The starting design was a 116-residue nanobody (VHH) directed at an acylphosphatase from Chitiniphilus. All structures and changes in binding described here came from computation, and none was measured. Residues are numbered sequentially along each chain, not by an antibody scheme.

Target sequence: MIARKLRIHGRVQGVGFRYSAWLEAKRLQVAGWVRNRRDGSVELYLLGEADAVAQLEDWAHRGPNAAYVENVEAEDSDIEDCAGFAERPTV

Starting nanobody: EVQLVESGGGQVETGGSLRLSCQASGSTFSDYSMAWFRQRPGKEREFVATIFRYHNAITYGSSVKGRFTISRDNAKSTVYLQMNSLKPEDTAVYYCYAFQDNIKSWGQGTQVTVSS

The two are predicted to dock like this:
């Protein structure tokens, strides 16, 4: 179990990114959350098996078809209590 | 299916350096994101570094950032891990990992031992 936090920059809001991230998290059995940021980025918190988290991070570099990902910042994060994967309010 | 063979492991003193290599075969190498994981004695396998298939973007685990460098040479179908400023806590079996979508493959691992 590892936790990672991603910040995804580009044309990534209003393109189905959060919904697609939820679908990928379900497929990979990764817990955590996704939210929009007011600066236009998408933020992901990923909690799961190390290889499953790596796979979701790989997907995030492409995103859904309508997205154009310019950059993904990633870092190790503390483990939070998360049951499943959820959307969170925009901040 | 891609086959992975790690090499370059060994024994080195604290502060030393090693370069790991992982040679891929059996598939188009440039279609894969490549990563290194390690398993320290008595610990779970942990993330070390990834070089993504997308614009060769790179990310590191916090324990190795600034000391380790991942790179790839698509012409040689090889991913590297340059490990500098090695510490005893870097002692582990290092595994090469290739992945895209639902496809994934692990190497057999190579032992790195860092002595005091």
């Amino acid at each position: 179990m590892i936790a990672r936090k991603l910040r995804i920059h580009g044309r990534v809001q209003g393109v189905g990114f959060r919904y697609s991230a939820w679908l990928e998290a379900k497929r990979l059995q990764v817990a955590g959350w996704v939210r929009n940021r007011r600066d236009g980025s998408v933020e992901l918190y990923l909690l799961g098996e190390a290889d499953a988290v790596a796979q979701l991070e790989d997907w995030a570099h492409r995103g859904p078809n309508a997205a154009y990902v310019e950059n993904v910042e990633a870092e190790d994060s503390d483990i939070e209590d998360c049951a499943g994967f959820a959307e969170r309010p925009t901040v | 299916e891609v086959q992975l063979v790690e090499s370059g492991g060994g024994q080195v003193e604290t502060g030393g350096s090693l370069r790991l290599s992982c040679q891929a075969s059996g598939s188009t190498f440039s279609d894969y994101s490549m990563a290194w994981f390690r398993q320290r004695p008595g610990k779970e396998r942990e993330f070390v570094a990834t070089i993504f298939r997308y614009h060769n973007a790179i990310t590191y685990g916090s324990s190795v950032k600034g000391r380790f460098t991942i790179s790839r040479d698509n012409a040689k179908s090889t991913v590297y891990l340059q490990m500098n400023s090695l510490k005893p806590e870097d002692t582990a079996v290092y595994y090469c990992y290739a992945f895209q979508d639902n496809i994934k493959s692990w190497g057999q691992g190579t032992q790195v031992t860092v002595s005091s």

The nanobody lay along the target helix that includes Ala50 to Arg62. From CDR1 and CDR2, Ser33 hydrogen-bonded to target Asp58 and Arg53 formed a salt bridge with it. Phe52 rested against target Glu57, Asp58 and His61, and Tyr54 against Asp58, His61 and Arg62. In CDR3, Tyr97 lay against target Asp51 and hydrogen-bonded to Gln55, while Phe99 covered Ala54, Gln55 and Asp58. Asn102 hydrogen-bonded to target Arg27, and Lys104 paired with target Asp51.

The framework also took part, with Phe37 against target Ala50 and Asp51, and Trp106 against Asp51. Beside the helix, binder Phe47 and CDR2 Thr59 met target Arg4, and binder Ser62 hydrogen-bonded to target Asp76. Binder Glu44 hydrogen-bonded to the backbone of target Met1, close to the like charge of target Glu49.

## Trial 1: Position 34

The swap of Met34 to Phe in CDR1 left predicted binding essentially unchanged. Neither side chain made a lasting contact with the target. This position usually points into the core of a nanobody, which may explain why exchanging one hydrophobic residue for another mattered little. The starting design was kept.

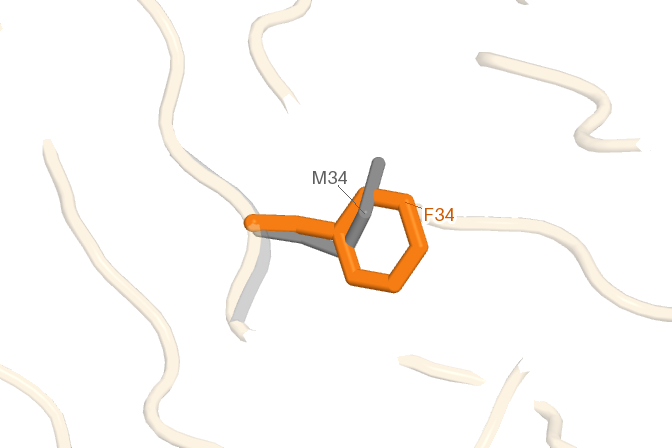
Met34 to Phe, with the old side chain in gray and the new one in orange; target residues, blue in the close-ups, are too distant to appear here. These views use one predicted model apiece and draw its polar contacts as dashes; some don't hold up in repeat predictions, and the text doesn't count them.

## Trial 2: Position 100

Changing Gln100 to Asn in CDR3 was predicted to be advantageous. Both amides only grazed target Asp58, and the new interactions arose nearby. Binder Asp101 gained a salt bridge with target Arg62, although it also approached the like-charged Asp58, and binder Arg53 came close to Arg62. The shorter side chain may have let the loop settle differently, but this mix of attraction and repulsion did not establish a cause. The Asn100 variant became the best design so far.

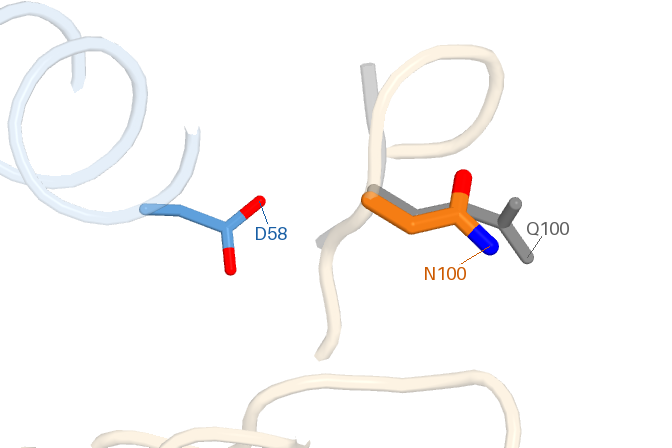
Gln100 to Asn, shown with target Asp58.

## Trial 3: Position 52

Replacing Phe52 with Gly in CDR2 was predicted to be severely damaging, and the nanobody could no longer be placed reliably on the target. The ring had covered target Glu57, Asp58 and His61. Even charged residues offer carbon surface for an aromatic ring to lie against, and glycine, with no side chain, would presumably leave that surface bare. Phe52 was retained.

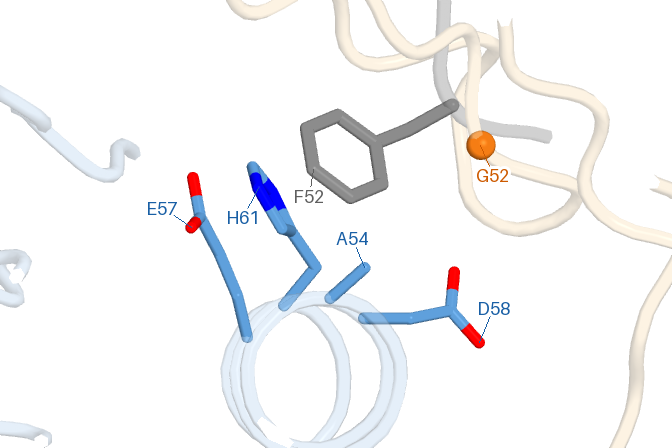
Phe52 to Gly, shown with target Ala54, Glu57, Asp58 and His61.

## Trial 4: Position 97

With Tyr97 changed to Arg at the base of CDR3, predicted binding was greatly reduced. Tyrosine had supplied a ring against target Asp51 and a hydrogen bond to target Gln55. Arginine could in principle pair with the aspartate, yet no dependable binding arrangement emerged. A flexible, charged chain was probably a poor substitute for a rigid ring, and the swap was dropped.

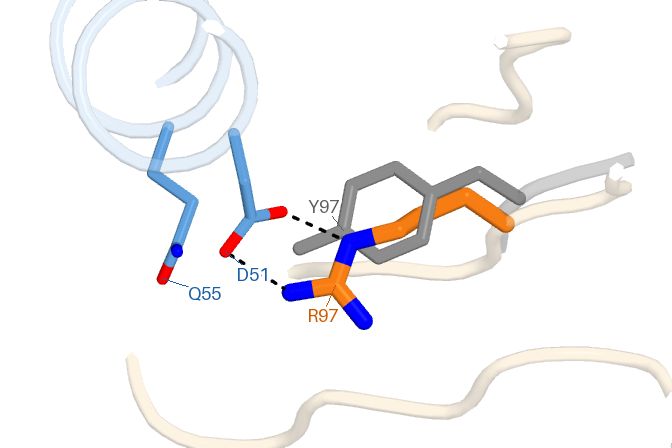
Tyr97 to Arg, shown with target Asp51 and Gln55.

## Trial 5: Position 52

The swap of Phe52 to Ile was expected to reduce affinity sharply, and it left the position of the nanobody uncertain. Isoleucine is hydrophobic, but it branches close to the backbone and has no flat face. It probably could not span target Glu57, Asp58 and His61 as the ring had, suggesting that shape mattered along with hydrophobicity. The best design so far stayed as it was.

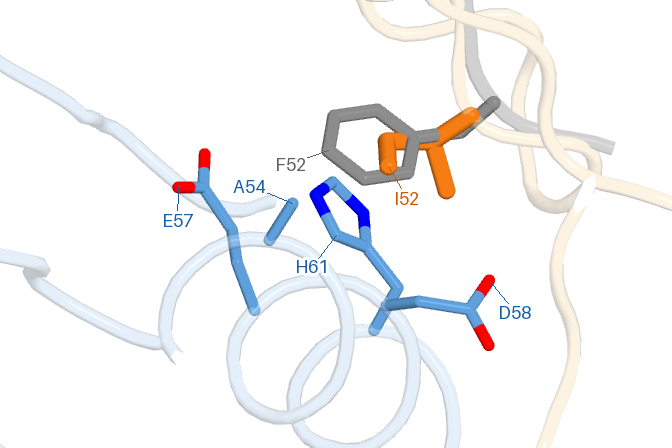
Phe52 to Ile, shown with target Ala54, Glu57, Asp58 and His61.

## Trial 6: Positions 53 and 101

Arg53 to Glu in CDR2 and Asp101 to Asn in CDR3 were together predicted to be highly damaging. No convincing complex was obtained. Arg53 had formed a salt bridge with target Asp58, and Asp101 one with target Arg62, although each also lay near a like charge. The swaps removed the charges needed for both bridges and would have put a negative side chain beside Asp58. That is a plausible explanation, but the two effects could not be separated, and neither swap was kept.

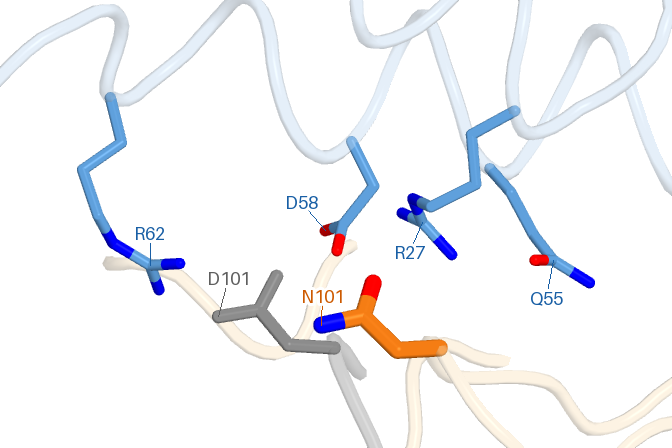
Asp101 to Asn, shown with target Arg27, Gln55, Asp58 and Arg62.

## Trial 7: Position 57

When binder Ala57 in CDR2 was changed to Thr, predicted binding was much reduced. Alanine had only brushed target His61, and threonine brushed both His61 and Val72. Elsewhere, framework Phe47 lost its packing against target Arg4. The branched side chain may have nudged the nanobody away from that strand, although these modest changes did not fully explain so large an effect. Ala57 was retained.

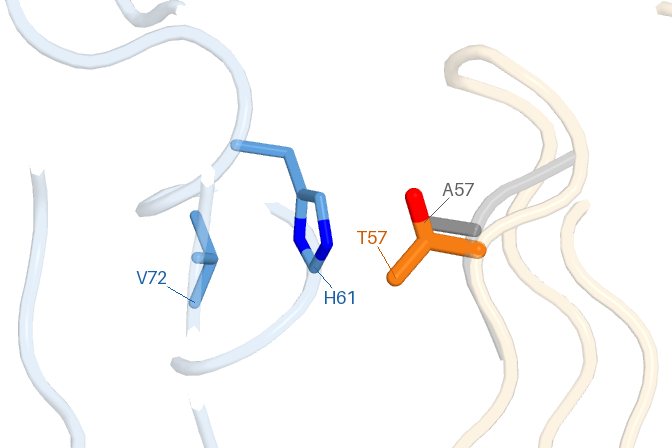
Binder Ala57 to Thr, shown with target His61 and Val72.

## Trial 8: Positions 97 and 104

The paired CDR3 swaps Tyr97 to Phe and Lys104 to His were expected to reduce affinity substantially. Phe97 still lay against target Asp51 but, lacking a hydroxyl, lost the hydrogen bond to target Gln55. Lys104 no longer held its starting salt bridge in the best design so far and made only slight contact with Gln55, as did His104. The missing hydrogen bond was the clearest difference, though the loss of lysine's positive charge near an acidic surface may also have counted. Both swaps were discarded.

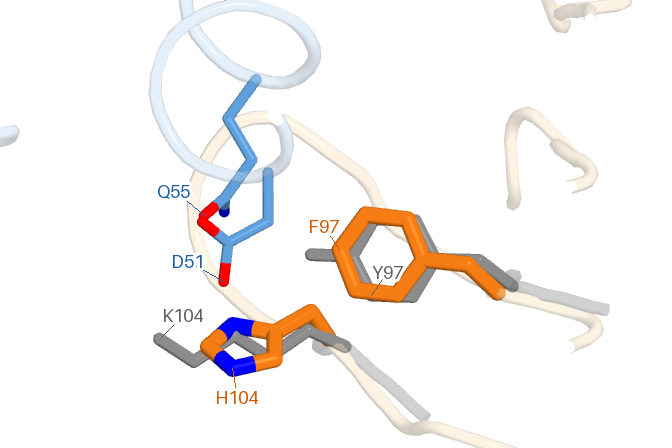
Tyr97 to Phe and Lys104 to His, shown with target Asp51 and Gln55.

## Trial 9: Position 52

Phe52 to Val was predicted to be strongly damaging, with no well-defined placement on the target. Valine is shorter than isoleucine and would cover still less of target Glu57, Asp58 and His61. Taken with the Gly and Ile variants, this suggested that the patch called for the reach and flat surface of a ring. Phe52 stayed.

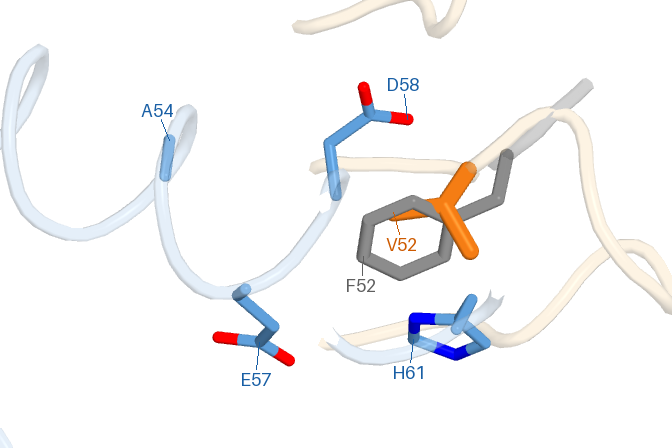
Phe52 to Val, shown with target Ala54, Glu57, Asp58 and His61.

## Trial 10: Positions 100 and 101

After Asn100 was changed to Gly and Asp101 to Asn, predicted binding was greatly reduced. The nanobody shifted on the target, and neither new CDR3 residue kept a stable contact, so the salt bridge to target Arg62 disappeared. Binder Arg53 moved away from Arg62, Tyr54 lost a hydrogen bond it had been making to that residue, and Trp106 came off target Asp51. A looser, less anchored loop might account for the shift, but neither swap could be singled out. The pair was not carried forward.

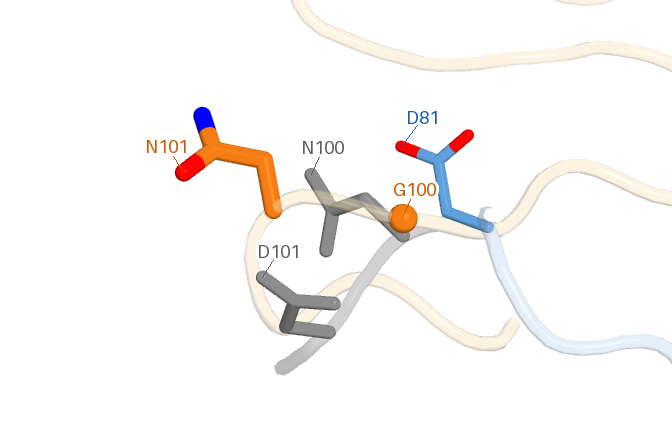
Asn100 to Gly and Asp101 to Asn, with the old binder laid onto the new pose and target Asp81 drawn.

## Trial 11: Positions 97 and 99

Combining Tyr97 to Leu with Phe99 to Trp was predicted to be very damaging, and the modelling found no reliable fit. These CDR3 residues had jointly covered target Asp51, Ala54, Gln55 and Asp58. Leucine offers neither the ring nor the hydroxyl of tyrosine, while tryptophan may have been too bulky to sit against the helix. Either could have been responsible, and both were dropped.

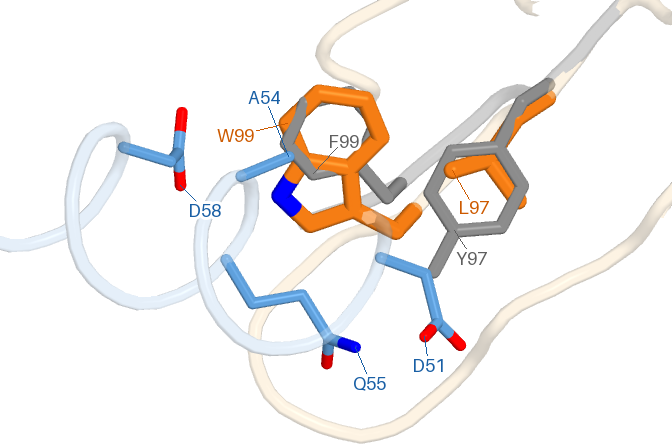
Tyr97 to Leu and Phe99 to Trp, shown with target Asp51, Ala54, Gln55 and Asp58.

## Trial 12: Position 103

The CDR3 swap of Ile103 to Thr was predicted to be tolerated, with little change either way. Neither residue engaged the target consistently, which probably explains why a smaller, more polar side chain made so little difference. With no clear gain, Ile103 was kept.

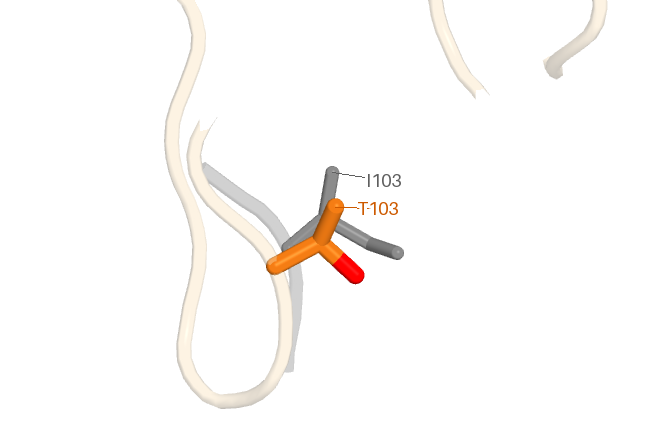
Ile103 to Thr, with no target residue near enough to be drawn.

## Trial 13: Position 97

Exchanging Tyr97 for Gln was expected to reduce affinity markedly, and the resulting complex was poorly defined. Glutamine can form hydrogen bonds, but it lacks the ring that lay against target Asp51 and may not reach target Gln55 in the same way. Every variant lacking Tyr97 had fared far worse, consistent with a need for both ring and hydroxyl, although the Phe and Leu variants each carried a second swap. Tyr97 remained.

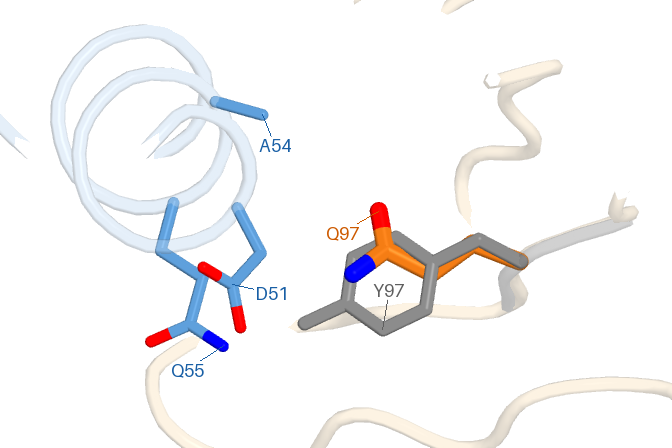
Tyr97 to Gln, with the variant laid onto the earlier design's pose and target Asp51, Ala54 and Gln55 drawn.

## Trial 14: Positions 99 and 100

With Phe99 changed to Met and Asn100 to Gly, predicted binding was improved. Met99 covered the same target residues as the ring had, namely Ala54, Gln55 and Asp58, and Gly100 still just touched Asp58. Binder Asp101 no longer sat near the like charge of Asp58, while binder Tyr54 lost its hydrogen bond to target Arg62.

A pliable methionine and a more flexible backbone may have eased the fit and relieved that repulsion, but the gain could be assigned only to the pair. Gly100 had also been present in trial 10, so its effect may depend on its neighbors. Both swaps were carried into the new best design so far.

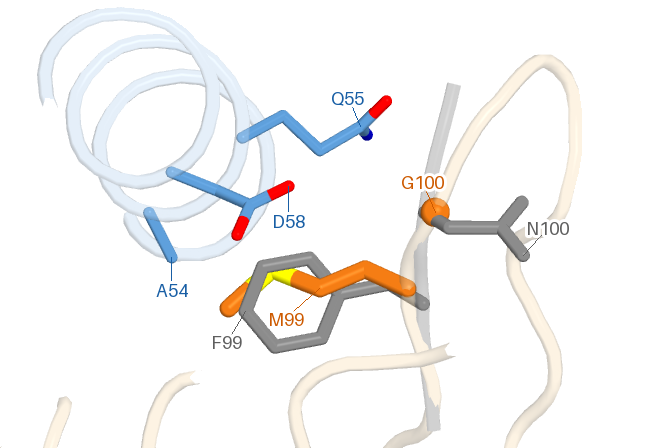
Phe99 to Met and Asn100 to Gly, shown with target Ala54, Gln55 and Asp58.

## Trial 15: Position 55

The swap of His55 to Arg in CDR2 was expected to enhance affinity. Histidine had made no persistent contact. Arginine hydrogen-bonded to the backbones of target His61 and Val69, made a further hydrogen bond to His61 and lay against Val69. Framework Phe37 also gained contact with target Ala54. The length of arginine and its several hydrogen-bond donors probably let it link the end of the helix to the adjacent strand, without needing a salt bridge. This variant became the best design so far.

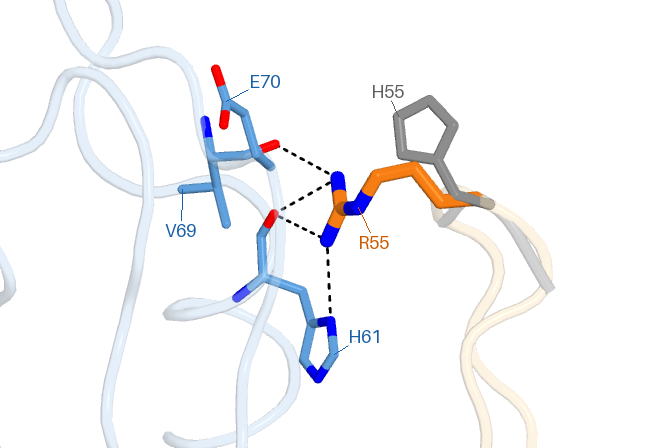
Binder His55 to Arg, shown with target His61, Val69 and Glu70.

## Trial 16: Positions 101 and 102

Asp101 to Gly and Asn102 to Gly, made together in CDR3, left predicted binding about the same. By this stage neither original residue held a regular contact with the target, and neither glycine made one, although Phe37 lost its contact with target Ala54. The earlier salt bridge from Asp101 to target Arg62 thus appeared unnecessary in this version of the interface. The swaps were not adopted.

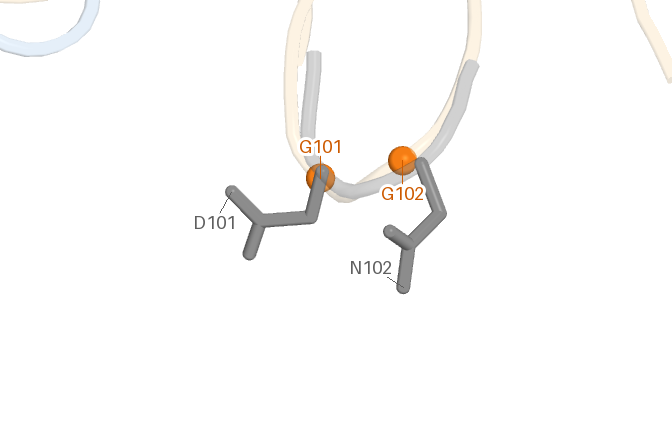
Asp101 to Gly and Asn102 to Gly, with no target residue close enough to be shown.

## The final design

The best design overall was that of trial 15. It differed from the start by His55 to Arg, Phe99 to Met and Gln100 to Gly, the last by way of Asn. Its predicted binding was greatly improved over the start, and its interface was modelled with confidence.

Final nanobody: EVQLVESGGGQVETGGSLRLSCQASGSTFSDYSMAWFRQRPGKEREFVATIFRYRNAITYGSSVKGRFTISRDNAKSTVYLQMNSLKPEDTAVYYCYAMGDNIKSWGQGTQVTVSS

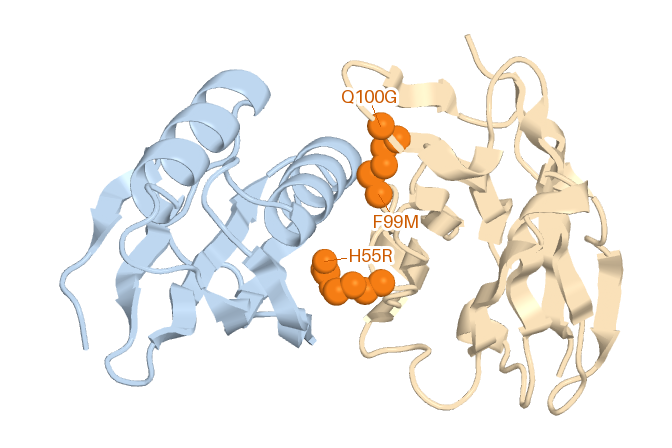
The whole final complex, with the target in pale blue, the binder in pale orange and the side chains that differ from the start as orange spheres.

The predictions favored a binder that covers the target helix closely and offers hydrogen bonds to its polar groups. The strongest preferences were for Phe52, an aromatic ring over target Glu57, Asp58 and His61, and for Tyr97, with its ring on target Asp51 and a hydrogen bond to Gln55. Target Asp58 was met by a donor, Ser33, and a positive charge, Arg53, though neither was tested alone. A long hydrogen-bond donor at binder position 55 was favored for reaching target His61 and Val69, as was a flexible hydrophobic Met99 together with Gly100. Binder Phe37, Glu44, Phe47, Tyr54, Thr59, Ser62 and Trp106 completed the interface but were never varied.

The predictions argued against small or branched aliphatic residues at binder position 52, against replacing Tyr97, and against enlarging Ala57 to Thr. Reversing the charge at 53 and putting Trp at 99 were also disfavored, though only as parts of pairs, as was Asn101 while Asp101 still bridged to target Arg62. Swaps at binder positions 34 and 103, and at 101 and 102 once they had left the interface, were predicted to be tolerated but offered no gain.